The surface this nanobody covers is built around a short helix, with aromatic side chains, polar loops and an acidic tail close by. It belongs to a type I restriction enzyme R protein N-terminal domain-containing protein from Flavobacteriia.

The target sequence: MVELNLPVAPLKLSKSGEAIHVVCLLRKKKIRLTPEEWVRQHVIHFVTAFRNYPEGLIKIEHGINIHALFRRCDLVLYDRKANSRIIVECKAPNISVSGLTFDQAAHYNQHLDADYLFLTNGIEHKIFKIDRDGKQLCQLEDLPYFEEL

The starting nanobody: EVQVVESGGGLVQPGGSLRLSCAASGFDFSDRRSFVAWYRQAPGNQHERVAIINSNGSAYYRDSVKGRFTISRDNAKNTGYLQMNSLKSEDTAVYYCATLKYYSLSSPKEFKYWGQGTQVTVSS

Structure prediction before any mutation:
């Protein structure tokens, strides 16, 4: 498993033949471990343990149909009023996120019902704050704590 | 700077219980960015995180101790605790309390402050 630039997550791994499985931290079900799933599980641990997001306010692999342009989000983080606040996109560690442009982030902003976009391959992290009223996108150095929403 | 002192270790029989304490100074546990973690190291092994508790009281456990160990914190006393029940011989290790001032994605190395450790020995 590739070492990530995220806190080590307490994952249950198992081997079945040649395949490795992981117990999903949210769904509590055994699923196939892929490089992207490795990143996603570490992100789930990071936001819950290190940024105080409640597990019950996180939805995984949620389809969001916004004008038929945005088909799927890896994670959606909600506030206690059931508003979507952060969209998370997880990539395998070998997929660069450094090449994502302002234009690509602005496309997400155009159709998002969230204030933040968190893009990560577990090594590189990009976080954008979306100013819906001012039509501005600001890159942040870190993900806000749940209490800061 | 930050200092951490562990206590409460000892010799106990299998099935027994111990409560470890982690007294911290130079760091305020009421900071919402704080965590308390317990690590352990058996001879010949790497350190492994046993449990971690964040500032709002959510706790996460290594699978091998889940249901047997309980991490807690008393922010007014600047103290963390690890209640260890149903102890097994494989729980024998030096236990370290770590406090994390914060974790930053822009500087992804963790900022940890460790104590000297307290020995826990589970033997019949």
């Amino acid at each position: 498993m590739v070492e990530l630039n995220l806190p080590v997550a307490p994952l249950k791994l198992s081997k079945s033949g040649e395949a490795i499985h992981v117990v999903c931290l949210l769904r509590k079900k055994k699923i196939r471990l892929t490089p992207e799933e490795w990143v996603r599980q570490h992100v789930i641990h990071f936001v819950t343990a290190f940024r105080n997001y409640p597990e019950g306010l996180i939805k995984i692999e949620h389809g969001i149909n916004i004008h038929a342009l945005f088909r799927r989000c890896d994670l959606v983080l909600y506030d206690r009023k059931a508003n979507s606040r952060i969209i998370v996109e997880c990539k395998a560690p070998n997929i660069s996120v450094s090449g994502l442009t302002f234009d690509q982030a602005a496309h997400y902003n155009q159709h998002l019902d969230a204030d933040y976009l968190f893009l990560t391959n577990g090594i590189e992290h990009k976080i954008f704050k979306i100013d819906r009223d001012g039509k501005q996108l600001c890159q942040l150095e870190d993900l806000p704590y749940f209490e800061e929403l | 700077e930050v200092q951490v002192v562990e206590s409460g270790g000892g010799l106990v029989q299998p099935g027994g219980s111990l409560r470890l304490s982690c007294a911290a100074s130079g760091f305020d546990f009421s900071d919402r960015r704080s965590f308390v973690a317990w690590y352990r190291q058996a001879p010949g092994n790497q350190h492994e995180r046993v449990a971690i508790i964040n500032s709002n009281g959510s706790a996460y456990y290594r699978d091998s101790v889940k249901g047997r160990f309980t991490i807690s914190r008393d922010n007014a006393k600047n103290t963390g605790y690890l209640q260890m029940n149903s102890l097994k011989s494989e729980d024998t290790a030096v236990y370290y309390c770590a406090t994390l001032k914060y974790y930053s994605l822009s500087s992804p190395k963790e900022f940890k402050y460790w104590g000297q450790g307290t020995q826990v020995t589970v033997s019949s």

Every structure and every verdict on binding here comes from prediction, not measurement. Each mutant is compared with the parent sequence, meaning the best design so far, and every swap falls in one of the binder's three recognition loops, CDR1 to CDR3. Numbering is sequential along each chain.

## Positions 103 and 105

The starting design has no reliable placement on the target, so we cannot say what its CDR3 touches. Do Tyr103Glu and Leu105Ile, both in that loop, affect binding? They seem to: predicted binding weakens. The mutant cannot be placed reliably either, so no contacts explain the result.

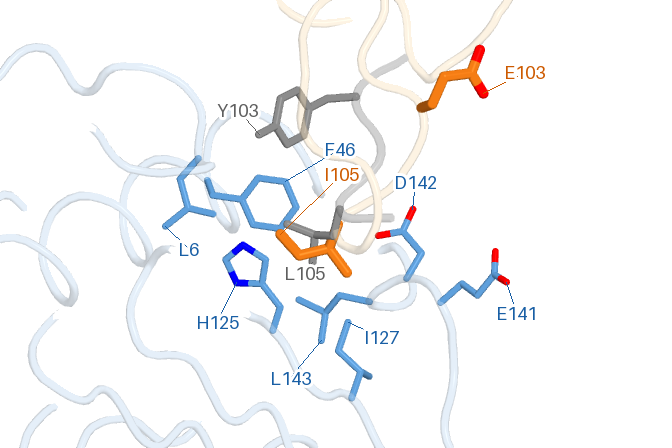
Tyr103Glu and Leu105Ile, with old side chains gray, new ones orange, and target residues including Leu6, Phe46 and His125 blue. Each close-up shows one of several predicted models, with close polar atoms joined by dashes; the text counts only contacts that most of the models share.

## Position 56

Asn56 sits in CDR2, its contacts likewise unknown. Any binding penalty from Asn56Ala? None; the prediction is a large bonus, and this mutant becomes the parent sequence. The binder now has a well-defined placement, with Ala56 resting against target Asn52. A methyl group may fit there more easily than a larger, polar amide.

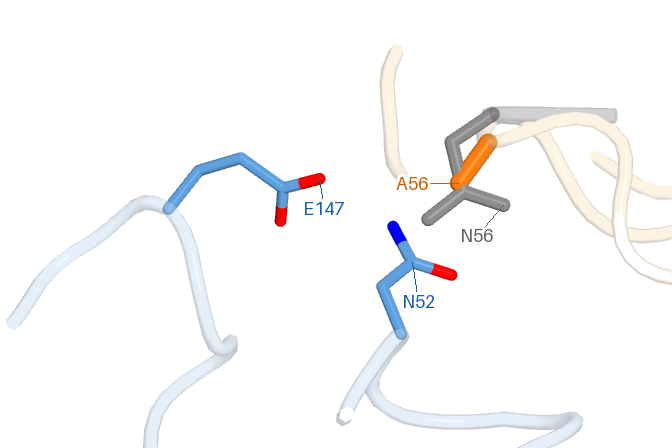
Asn56Ala with target Asn52 and Glu147.

## Positions 55 and 104

Ser55 in CDR2 hydrogen-bonds to target Asn52, and Ser104 in CDR3 to target Asp142. Are Ser55Val and Ser104Thr likely to make the binder stickier? No, it is predicted to be far less sticky, and its placement becomes uncertain. Valine lacks serine's hydroxyl and both swaps add a branch near the backbone, so either could be responsible.

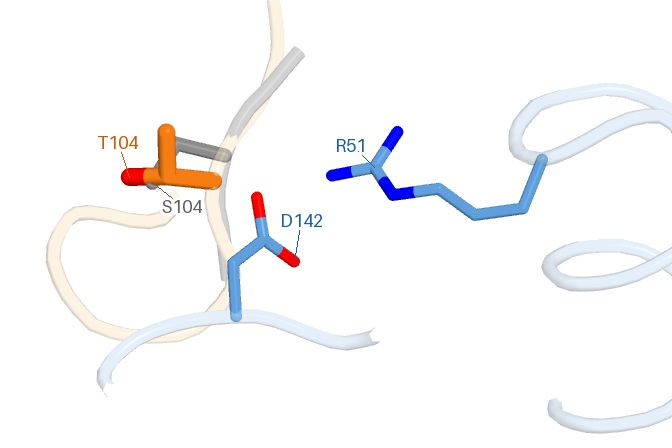
Ser104Thr with target Arg51 and Asp142.

## Positions 32 and 56

Arg32 in CDR1 leans on target Glu147 and forms a salt bridge with Glu148, while Ala56 meets target Asn52. Do Arg32Pro and Ala56Asn change binding? Apparently so: modelled binding weakens sharply. Pro32 makes a backbone hydrogen bond to target Asn52 but no salt bridge, and Asn56 only grazes that asparagine. Undoing the helpful alanine swap probably contributes, and proline may add its own cost.

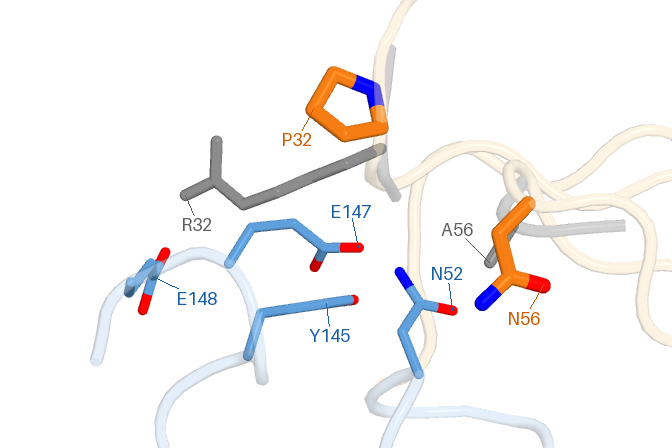
Arg32Pro and Ala56Asn with target Asn52, Tyr145, Glu147 and Glu148.

## Positions 60 and 105

Tyr60 in CDR2 lies along the target helix at His45, Thr48 and Ala49. Leu105 nestles among target Phe46, Phe118, His125 and Asp142, its backbone hydrogen-bonded to the last. Any penalty from Tyr60His with Leu105Asn? Yes, a large predicted one. No trustworthy complex emerges, plausibly because both swaps remove nonpolar surface from well-packed sites.

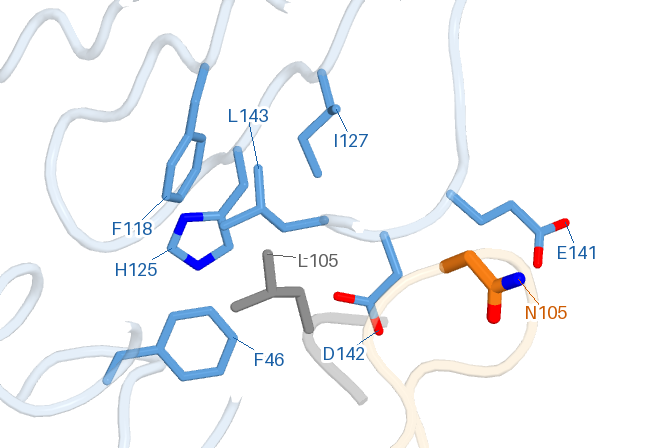
Leu105Asn, laid onto the parent sequence's pose, with target Phe46, Phe118, His125 and Asp142.

## Positions 35 and 59

Phe35 in CDR1 rests on target Phe50, whereas Ala59 in CDR2 has no consistent partner. Should Phe35Tyr and Ala59Gly make the binder stickier? Yes, it is predicted to be stickier, and both swaps enter the parent sequence. Tyr35 keeps the packing and adds hydrogen bonds to the target's Phe50 backbone and Tyr145. The new hydroxyl is a tempting explanation, though Gly59, still making no steady contact, could help indirectly.

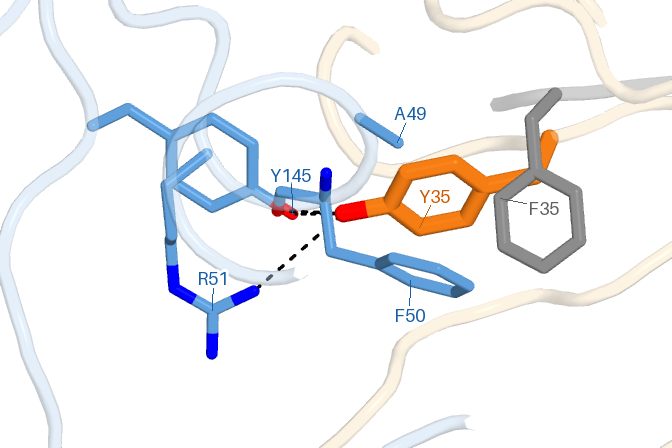
Phe35Tyr with target Ala49, Phe50 and Tyr145.

## Positions 35 and 61

Tyr35 now engages target Phe50 and Tyr145, while Tyr61 in CDR2 just brushes target Pro10. Do Tyr35Asn and Tyr61Asn matter? They seem to: predicted binding is much weaker. Asn35 still touches target Phe50 and bonds to the Ala49 backbone, but the tyrosine's hydrogen bonds are gone. Asn61 has no lasting contact, and binder Tyr102 loses its bond to target Asp142. The two rings may also have been supporting the binder's loops.

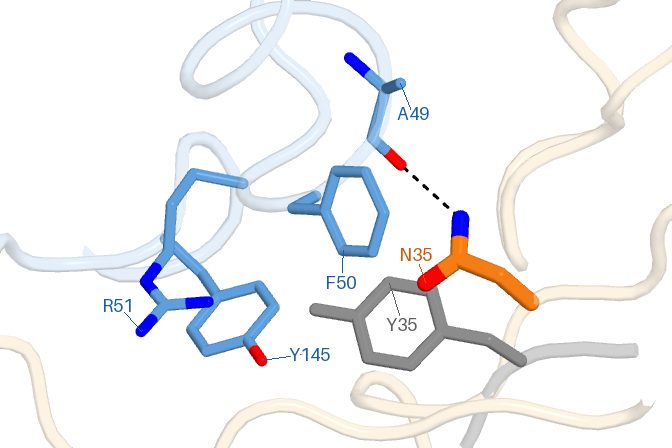
Tyr35Asn with target Ala49, Phe50 and Tyr145.

## Positions 54 and 55

In CDR2, Asn54 and Ser55 both hydrogen-bond to target Asn52, and Asn54 also bonds to the backbone of target Thr48. Is there a cost to Asn54Leu with Ser55Thr? Yes, the computed cost is heavy. The binder has no dependable placement, perhaps because leucine cannot replace the amide's bonds and threonine crowds a tight polar network.

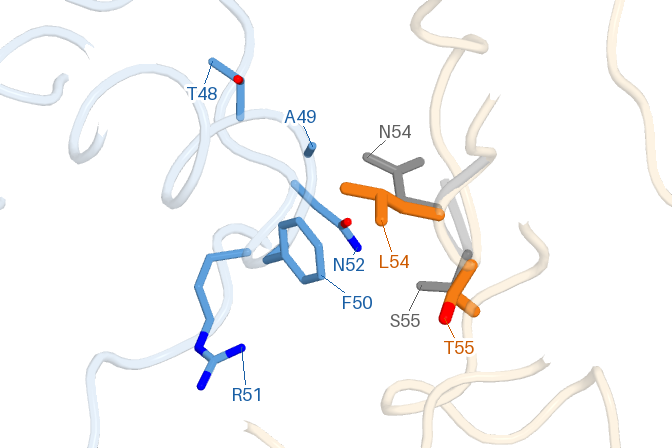
Asn54Leu and Ser55Thr, laid onto the parent sequence's pose, with target Thr48 through Asn52.

## Positions 103 and 105 again

Tyr103 spreads across target Leu6, Pro7, Phe46 and Phe50, bonding to the Leu6 backbone and, through its own backbone, to target Arg51. Leu105 occupies its aromatic pocket. Are Tyr103Ile and Leu105Tyr likely to tighten the grip? No, a far looser grip is predicted. Ile103 keeps only target Phe50 and Arg51. Tyr105 gains target Ile127 and Glu141 but gives up Phe118 and the bond to Asp142, while binder Ser106 leaves Glu141. The new contacts apparently cannot repay those lost.

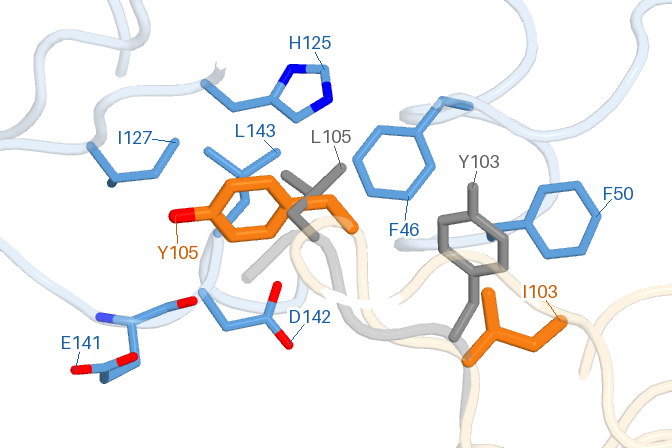
Tyr103Ile and Leu105Tyr with target Phe46, Phe50, His125 and Glu141.

## Positions 105 and 106

Next to Leu105 in its pocket, Ser106 lies against target Glu141. Do Leu105Asp and Ser106Lys alter binding? They appear to: modelled binding falls steeply, and the complex is no longer well defined. Lysine might suit a neighbouring glutamate, but burying aspartate among aromatic rings beside target Asp142 is probably expensive.

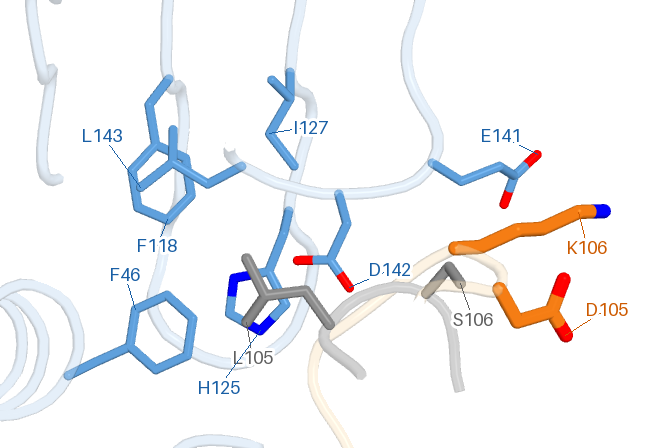
Leu105Asp and Ser106Lys, laid onto the parent sequence's pose, with target Phe46, Phe118, Glu141 and Asp142.

## Positions 54 and 103

Asn54 bonds to target Thr48 and Asn52, and Tyr103 to the backbone of target Leu6. Any penalty from Asn54Arg with Tyr103Phe? Yes, a severe one is predicted, with no credible placement to inspect. Arginine may be too long for the asparagine's niche, and phenylalanine lacks tyrosine's hydroxyl; this pair cannot separate the two effects.

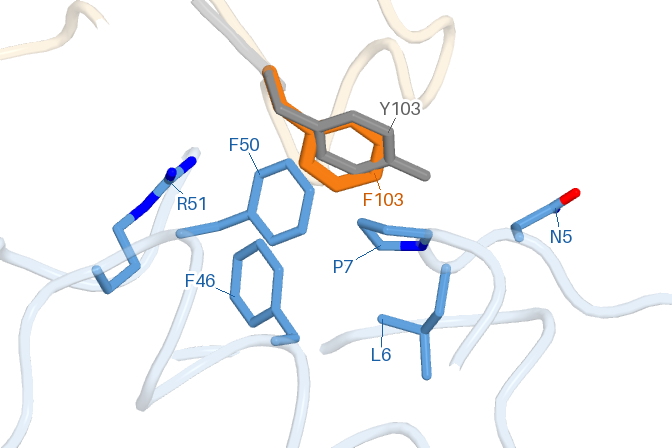
Tyr103Phe with target Leu6, Pro7, Phe46 and Phe50.

## Position 103

Recall that the Tyr103 ring covers target Leu6, Pro7, Phe46 and Phe50. Is Tyr103Asn alone likely to make the binder stickier? No, it is expected to be less sticky. Only the backbone bond to target Arg51 survives at this position, and binder Tyr102 loses its bond to target Asp142. A small amide seems unable to cover this nonpolar patch.

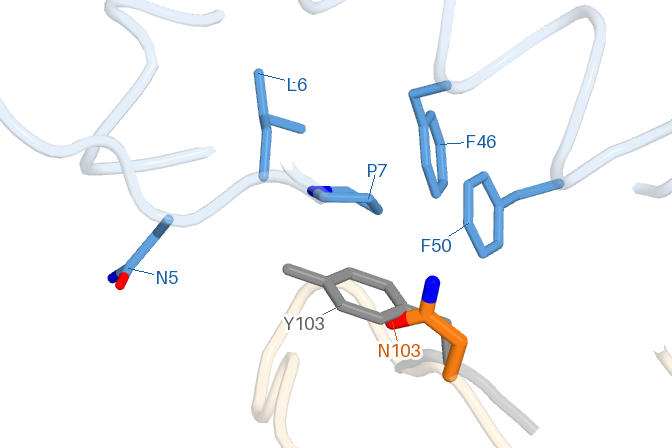
Tyr103Asn with target Leu6, Pro7, Phe46 and Phe50.

## Positions 35 and 60

Tyr35 holds target Phe50 and Tyr145, and Tyr60 covers target His45, Thr48 and Ala49. Do Tyr35Gln and Tyr60Asn affect binding? It seems so: computed binding weakens greatly. Gln35 touches target Phe50 and bonds to the Ala49 backbone, but Asn60 merely skims target Glu55. Binder Arg49, Ile52 and Tyr102 also lose contacts, suggesting that removing both rings loosens the wider interface.

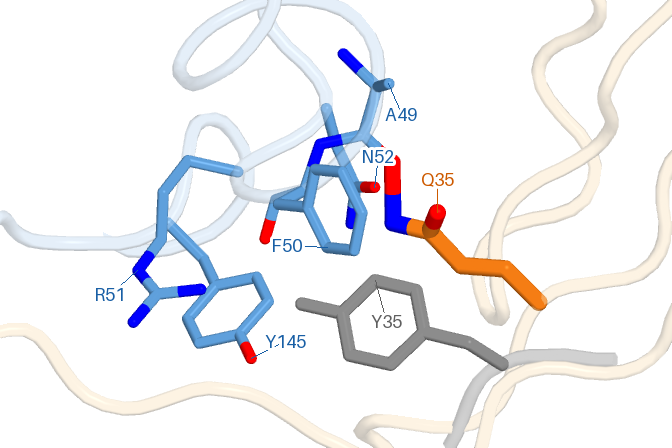
Tyr35Gln with target Ala49, Phe50 and Tyr145.

## Positions 104 and 105

In the current parent sequence, Ser104 only grazes target Arg51 and Asp142, while Leu105 fills the pocket and bonds to Asp142. Is there a price for Ser104Tyr with Leu105Phe? Yes, predicted binding drops. Tyr104 gains no contact. Phe105 reaches target Leu6 and Ile127 but lets go of Asp142; binder Tyr102 also loses its bond there, and Tyr103 leaves target Phe50. The extra bulk may shift the loop.

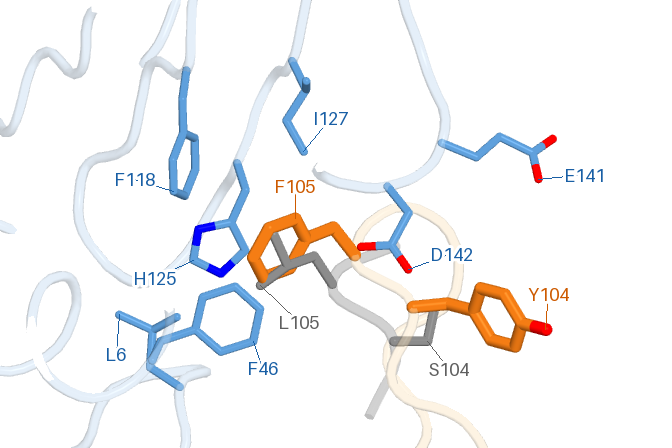
Ser104Tyr and Leu105Phe with target Leu6, Phe46, Phe118 and Asp142.

## Positions 35 and 105

Tyr35 bonds to target Phe50 and Tyr145, and Leu105 meets target Phe46, Phe118, His125 and Asp142. Would Tyr35Met and Leu105Ile make the binder stickier? Yes, stickier by prediction, and both join the parent sequence. Met35 gives up the hydrogen bonds and lies against target Ala49 and Phe50, Ile105 keeps leucine's contacts, and binder Asn54 gains a bond to the target's Ala49 backbone. Nonpolar fit may matter more than the hydroxyl, though neither swap can claim the credit alone.

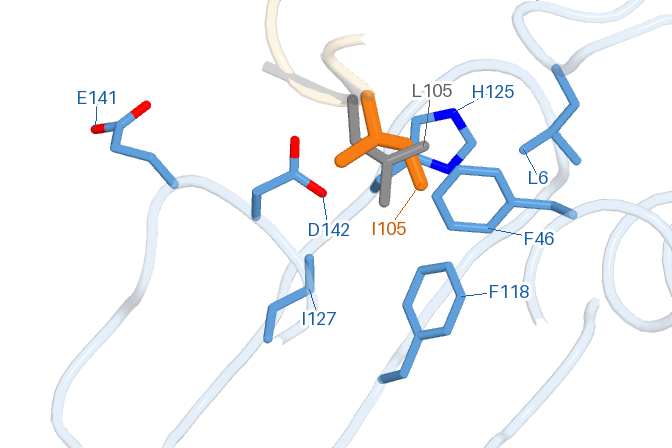
Leu105Ile with target Phe46, Phe118, His125 and Asp142.

## Positions 32 and 35

Arg32 lies on target Tyr145 and Glu147 and pairs with Glu148; Met35 touches target Ala49 and Phe50. Do Arg32Met and Met35Val affect binding? They don't appear to: the prediction is about the same. Met32 rests on target Tyr145 and Glu148 and bonds through its backbone to Asn52, while Val35 keeps only target Phe50. Binder Asn54 and Ser106 each lose a hydrogen bond, but Tyr102 gains target Tyr145, so the changes may cancel.

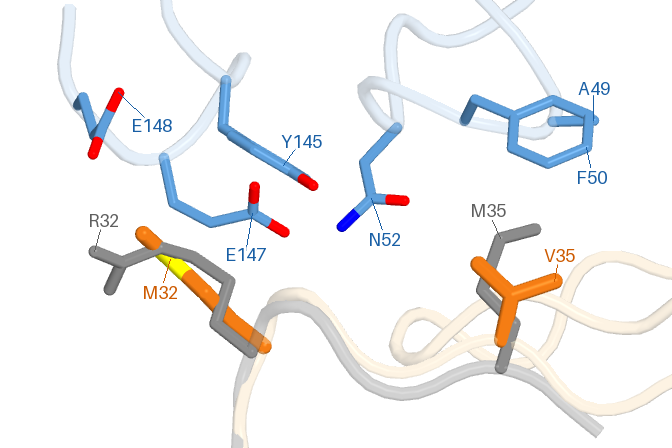
Arg32Met and Met35Val with target Phe50, Asn52, Tyr145 and Glu148.

## Position 32

The parent sequence still has Arg32 and its salt bridge to target Glu148. Any penalty from Arg32His? None is predicted, and no bonus either. His32 contacts target Tyr145, Glu147 and Glu148, hydrogen-bonding to Glu148 and, by its backbone, to target Asn52, which binder Ala56 no longer touches. These interactions seem to stand in for the salt bridge.

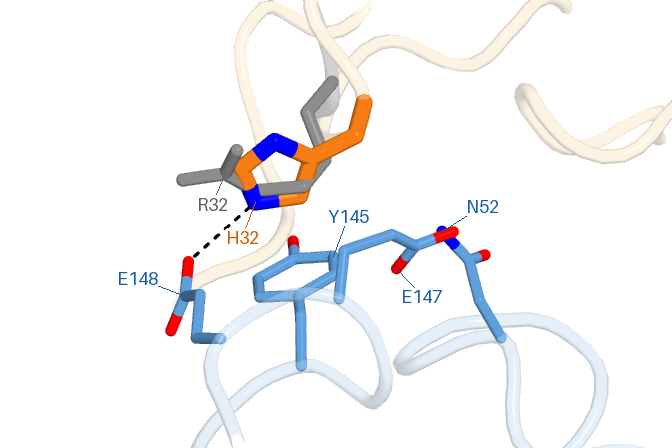
Arg32His with target Asn52, Tyr145, Glu147 and Glu148.

## Positions 32 and 108

Arg32 faces the target's acidic tail, and Pro108 in CDR3 touches target Asn5. Are Arg32Tyr and Pro108Tyr likely to add stickiness? No, predicted binding is essentially unchanged. Tyr32 makes the same contacts as histidine and Tyr108 still meets only target Asn5, while binder Asn54 and Ala56 lose packing against target Asn52. Both swapped positions appear to have room to spare.

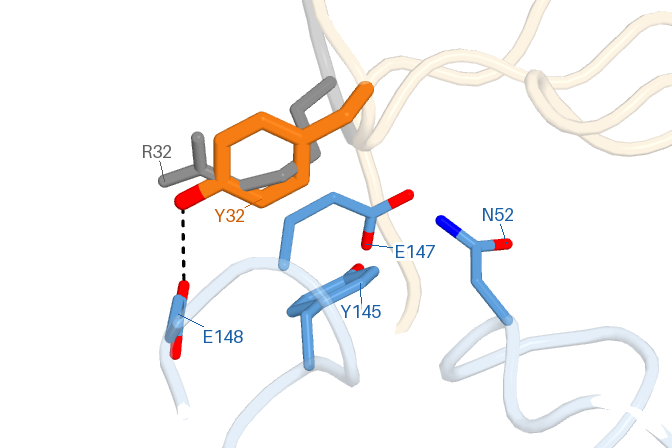
Arg32Tyr with target Asn52, Tyr145, Glu147 and Glu148.

## What this target wants

The best design carries Phe35Met, Asn56Ala, Ala59Gly and Leu105Ile, and is predicted to bind far better than the start, with a confidently modelled interface.

Its sequence: EVQVVESGGGLVQPGGSLRLSCAASGFDFSDRRSMVAWYRQAPGNQHERVAIINSAGSGYYRDSVKGRFTISRDNAKNTGYLQMNSLKSEDTAVYYCATLKYYSISSPKEFKYWGQGTQVTVSS

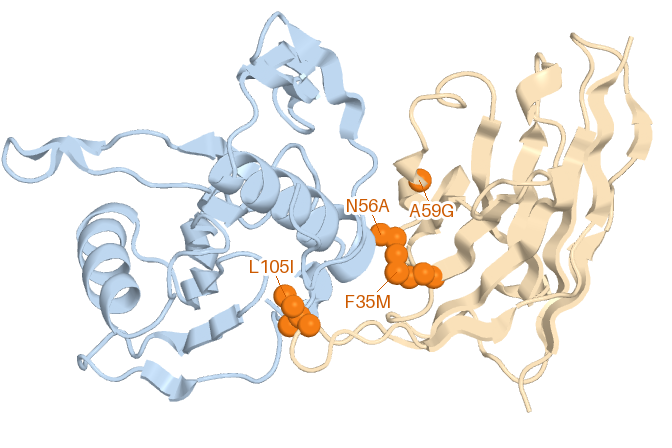
The final complex, with the target pale blue, the binder pale orange, and side chains that differ from the start as orange spheres.

In CDR3, the predictions favor tyrosine at 103, covering target Pro7, Phe46 and Phe50, and isoleucine or leucine at 105, fitting among target Phe46, Phe118 and His125 while its backbone bonds to Asp142. Every mutant with a polar, charged or aromatic residue at 105 fares worse, although each carries a second swap.

Along the target helix, they favor methionine or tyrosine at binder position 35 and tyrosine at 60. Around target Asn52, they favor short hydrogen-bonding side chains, the binder's Asn54 and Ser55, followed by a small alanine at 56, the only gain traced to a single swap. Binder positions 32 and 108 look tolerant, and the salt bridge seems optional.

The predictions discourage trading the interface tyrosines for small amides, enlarging positions 54 and 55, and restoring asparagine at 56. They point to snug nonpolar cover for the target's phenylalanines, with the surrounding hydrogen bonds kept in reach.